# A nanobody interface with ketol-acid reductoisomerase

The target was the N-terminal Rossmann domain of ketol-acid reductoisomerase from Streptococcus pneumoniae, an enzyme of branched-chain amino acid synthesis.

Target sequence: VQMEYEKDVKVAALDGKKIAVIGYGSQGHAHAQNLRDSGRDVIIGVRPGKSFDKAKEDGFDTYTVAEATKLADVIMILAPDEIQQELYEAEIAPNLEAGNAVGFAHGFNIHFEFIKVPADVDVFMCAPKGPGHLVRRTYEEGFGVPALYAVYQDATGNAKNIAMDWCKGVGAARVGLLET

Starting nanobody sequence: EVQLVESGGGLVQPGGSLRLSCAASGRTDNIQLMAWYRQAPGKGRELVAGITLGGSTNYADSVKGRFTISRDNAKNTLYLQMNSLRPEDTAVYYCVALEFDFLVISPDKPGYYEYWGQGTLVTVSS

The site on the target combined a helix bearing L134, R137 and E141, loops presenting K129, F143 and P146, and the strand residues L148 and L178. The nanobody's framework met the charged helical residues, CDR1 and CDR2 gathered around target F143, and CDR3 covered a largely nonpolar surface.

All structures here were computed, and every binding outcome is a prediction drawn from them rather than a measurement. Mutations always refer to the binder, and numbering runs sequentially along each chain instead of following an antibody scheme.

## The nonpolar surface and its margins

The first mutant was L33W/G50F/F102M. Binder L33 had rested on target F143, which G50 only grazed, while binder F102 lay against target M3, K129, P146, L148 and L178. In this variant, predicted recognition of the target was poorer than in the starting design, which remained the running best.

M102 no longer reached target M3 or L178. F50 settled on target F143, W33 shifted to target P146 and V175, and binder T52 and N58 lost their hold on the site. Crowding around F143 or thinner packing at position 102 could have been responsible.

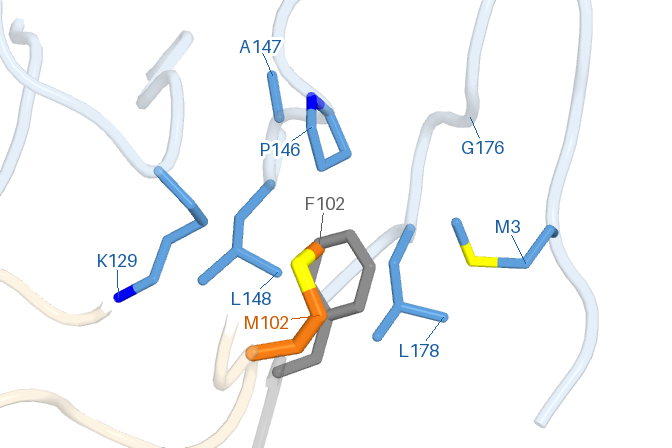
F102M is shown among target residues including M3, P146, L148 and L178, with the old side chain gray, the new one orange and the target blue. The close-ups each come from a single predicted structure, whose polar contacts are dashed; the text follows the consensus of the predictions, so the two can differ.

E99S altered a CDR3 glutamate that had no lasting contact with the target. Predicted binding went up slightly, and the mutation was kept. The serine found no steady partner either, so the contacts did not explain the gain.

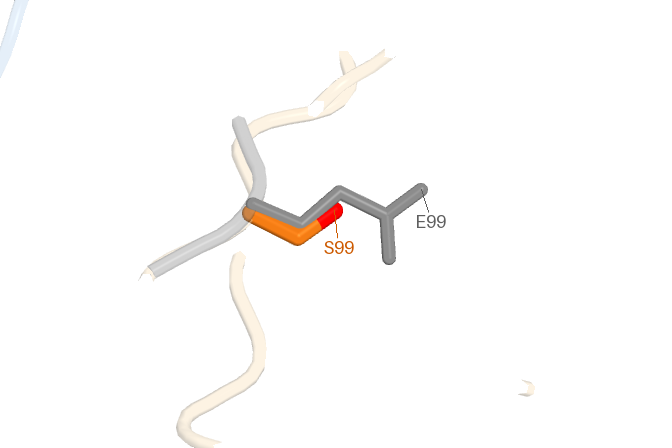
E99S is shown with no target residue near enough to draw.

S56N replaced a CDR2 serine that brushed target F143. Following this mutation, the complex showed essentially unchanged predicted binding, and serine stayed. The asparagine only skimmed target G142, F143 and R174, probably too lightly to matter. Elsewhere, added packing was accompanied by an approach of like charges, binder R45 and target R137.

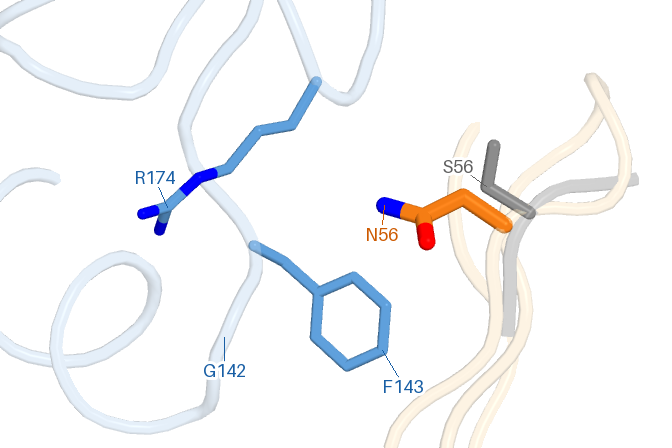
S56N is shown beside target G142, F143 and R174.

N30D placed an acid at a CDR1 position with no stable target contact. Modelled recognition was about equal to that of the running best, and the mutation was set aside. Although packing shifted elsewhere, the aspartate also stayed unengaged, which may explain why its charge mattered little.

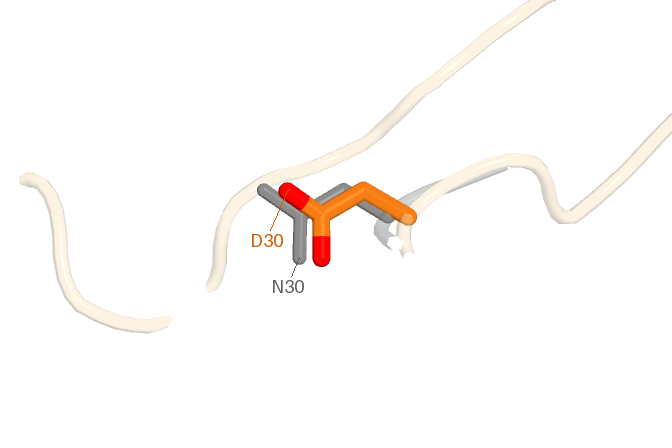
N30D is shown without any target residue in range.

## The loops around target F143 and V175

Q32L/S56Y/L103F changed all three CDRs. Binder Q32 had lightly touched target M3, P146 and V175, S56 had grazed target F143, and L103 had lacked a steady partner. With these mutations, predicted binding went up, and the mutant became the running best.

L32 packed against target P146 and V175. Y56 lay against target F143 and R174 and hydrogen-bonded to the backbone of G142, while binder F103 remained unengaged. Leucine suits a nonpolar patch, and tyrosine offers both a broad ring and a hydroxyl, so either may have helped, but no mutation was tested alone.

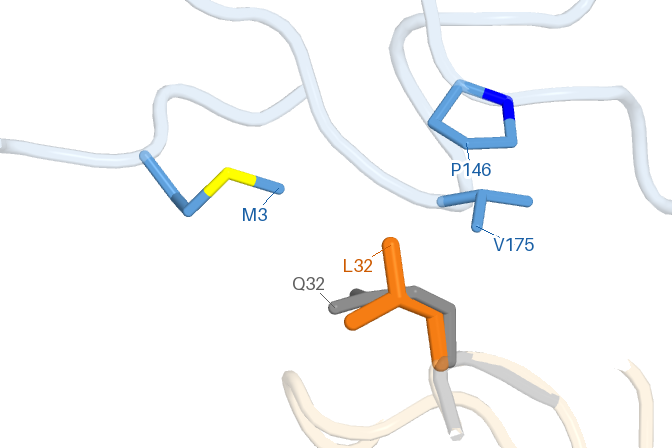
Q32L is shown with target M3, P146 and V175.

L32Q/Y56S/L98K removed the leucine from target P146 and V175 and the tyrosine from target G142, F143 and R174. It also replaced binder L98, which lay at the edge of target R137 and T138. Following these changes, predicted binding was severely impaired, and the mutant was discarded.

No reliable pose emerged, so its contacts could not be read. A lysine near target R137 might have added charge repulsion to the loss of packing.

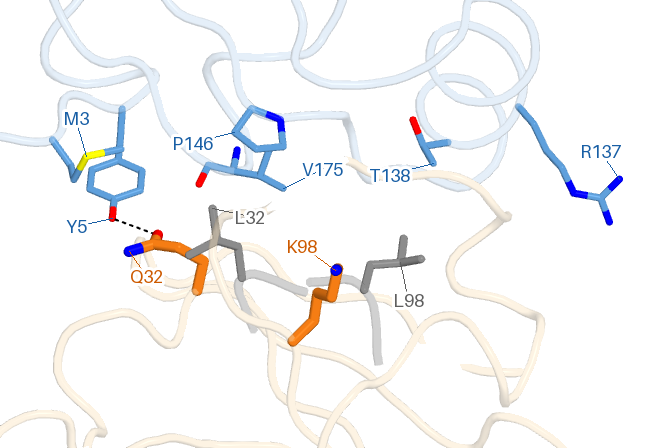
L32Q and L98K are shown with target M3, Y5, R137, T138, P146 and V175.

I51W enlarged a CDR2 residue in marginal contact with target F143. In this variant, predicted recognition was poorer than in the running best, so isoleucine was retained. Tryptophan engaged F143 no better, and despite some new packing elsewhere, binder L32 and T52 both lost target V175. The bulky ring may have displaced the neighbouring loops.

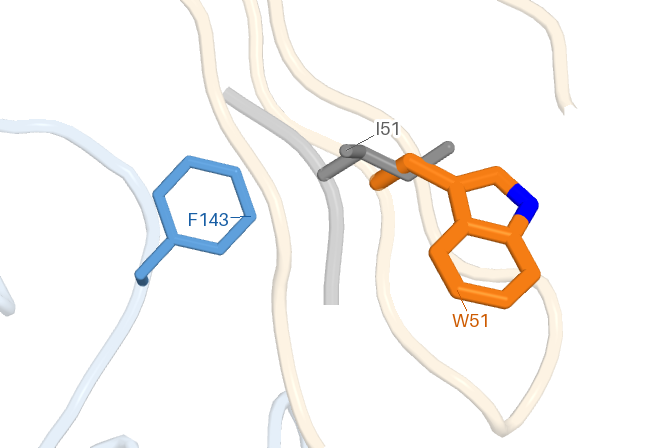
I51W is shown near target F143.

## The helix edge and the CDR2 face

L98F/D108P changed two CDR3 residues. L98 had grazed target R137 and T138, and D108 had made no persistent contact. Computed binding rose slightly, and both mutations were carried forward.

F98 only brushed target R137, P108 had no steady partner, and binder L32 lost its packing on target V175. These contacts did not account for the gain, although proline might have stiffened the loop.

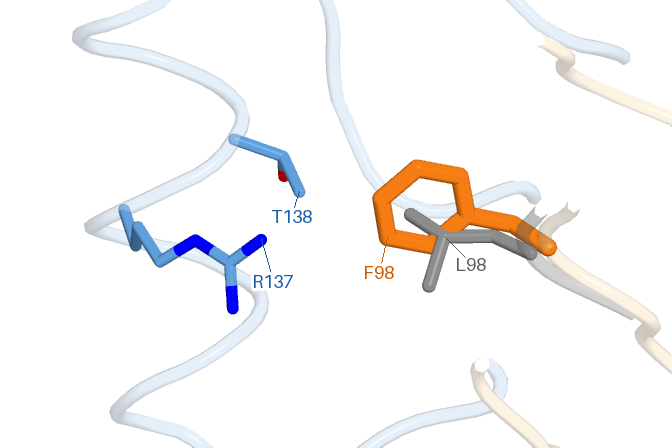
L98F is shown next to target R137 and T138.

T52P replaced a CDR2 threonine that sat against target F143 and V175. Following the mutation, modelled binding was probably impaired, and threonine was kept.

Proline held on to F143 but not V175. Binder Y56 lost its contacts with target G142 and F143, and binder Y37 lost its hydrogen bond to target R137. Proline restricts the backbone and lacks an amide hydrogen, so it may have reshaped CDR2.

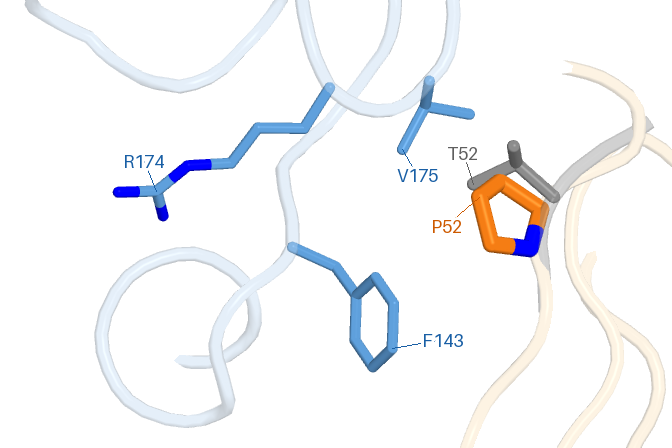
T52P is shown with target F143, R174 and V175.

## The strand patch and the flanking loops

Y56N/F102L exchanged two aromatic residues. Y56 had engaged target G142, F143 and R174, while F102 had covered target M3, K129, P146, A147, L148 and L178. Predicted recognition roughly equalled that of the running best, which was left as it was.

N56 hydrogen-bonded to the backbone of target R174. L102 kept only target M3, K129 and P146, but binder F103 now packed against target V1 and L178. The new interactions plausibly offset those lost.

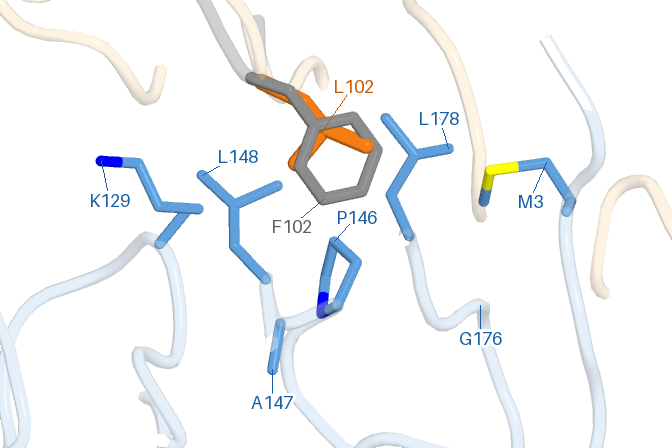
F102L is shown among target residues including M3, K129, P146 and L178.

F102L/P108D/G111S shrank the same phenylalanine and changed two CDR3 residues that had no regular target contact. Expected binding stayed about where it was, and none of these mutations was adopted.

L102 gave up target A147 and L148. However, S111 packed against target K129 and hydrogen-bonded to its backbone, and binder F98 settled on target L134 and R137. Compensation again seemed likely.

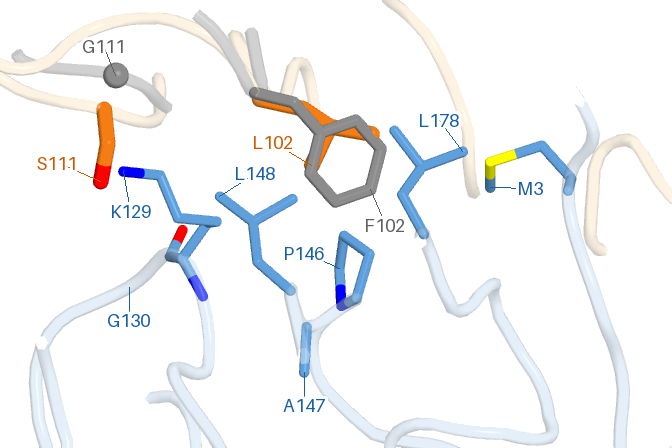
F102L and G111S are shown with target residues including K129, G130, P146 and L148.

Y56D put an acid in place of the tyrosine that bridged target G142, F143 and R174. Following this mutation, the complex showed impaired predicted binding, and tyrosine remained.

Aspartate made only glancing contact with F143 and R174, with no salt bridge to the arginine. It apparently surrendered the ring's packing without supplying a substitute hydrogen bond, as asparagine had done.

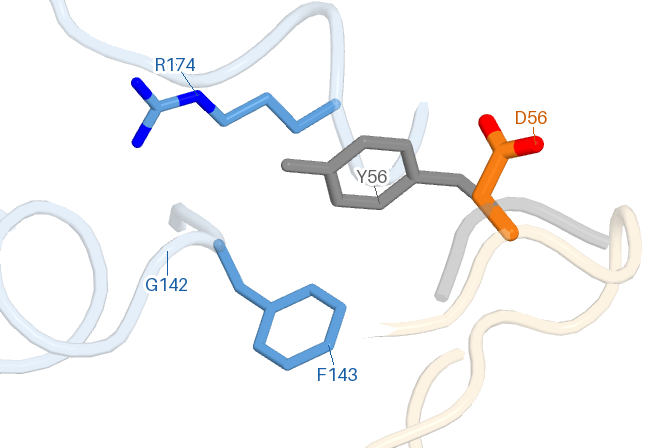
Y56D is shown beside target G142, F143 and R174.

In L32F/F102L/P108D, the original leucine had rested on target M3 and P146, F102 had covered the strand patch, and P108 had been free of steady contacts. Predicted recognition was far poorer than in the running best, and the mutant was dropped.

F32 packed on target P146 and V175, but L102 merely skimmed target V1 and L178. Binder Y37 lost its hydrogen bond to target R137, and binder Y56 and F100 lost packing on target R174 and V145, respectively. Because F102L/P108D had been tolerated alongside G111S, the larger residue at 32 may have shifted the binder, although the absence of S111 could also have mattered.

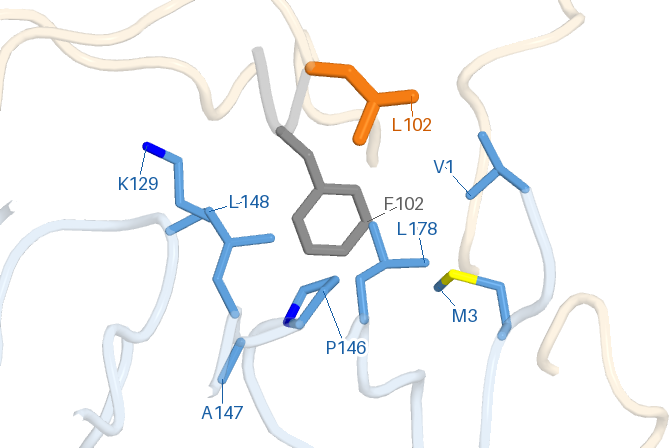
F102L is shown with target residues including V1, M3, P146 and L178.

G54N added a side chain where CDR2 had only just reached target Y5. Predicted binding went up, and the mutation was kept. The asparagine packed against Y5 with no other contact changes, suggesting that it filled an empty space at the rim.

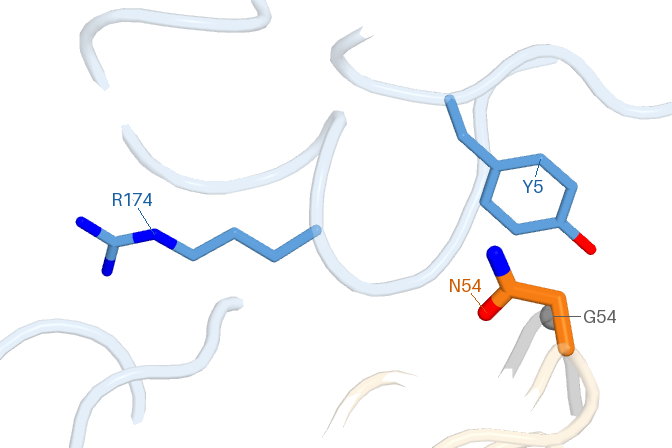
G54N is shown near target Y5 and R174.

## The whole interface

The best design overall carried Q32L/G54N/S56Y/L98F/E99S/L103F/D108P. It was predicted to bind far better than the starting nanobody, with a confidently modelled interface.

Final sequence: EVQLVESGGGLVQPGGSLRLSCAASGRTDNILLMAWYRQAPGKGRELVAGITLNGYTNYADSVKGRFTISRDNAKNTLYLQMNSLRPEDTAVYYCVAFSFDFFVISPPKPGYYEYWGQGTLVTVSS

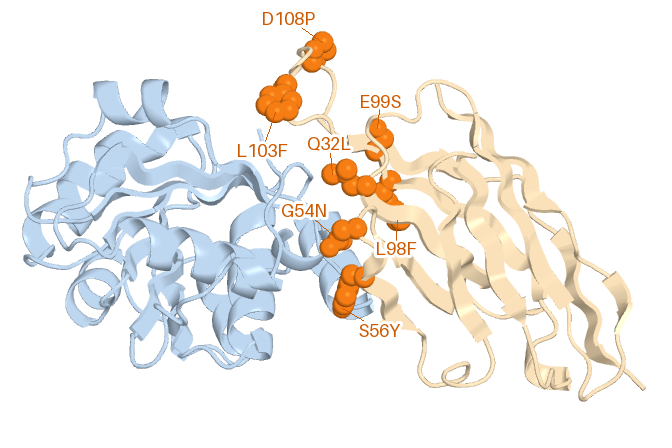
The final complex is shown with the target pale blue, the binder pale orange and the side chains that differ from the start as orange spheres.

The predictions favored a binder that surrounded target F143 with L33, T52, Y56 and N58, the last two also hydrogen-bonding to the target backbone. In CDR3, the aromatic residues F100, F102 and Y112 covered the surface from target L134 across P146 to L178. Binder Y37 hydrogen-bonded to target R137 and E141, and binder E114 formed a salt bridge with R137, although neither binder position was varied.

At the margins, the predictions favored asparagine at binder position 54 and, as part of a combination, leucine at 32 and tyrosine at 56. Leucine at 102, with or without asparagine at 56, held level only where new contacts appeared. The changes to avoid were tryptophan at 51, aspartate at 56 and probably proline at 52. Large aromatics at 32, 33 or 50 and lysine at 98 were also suspect, though each was seen only alongside other mutations.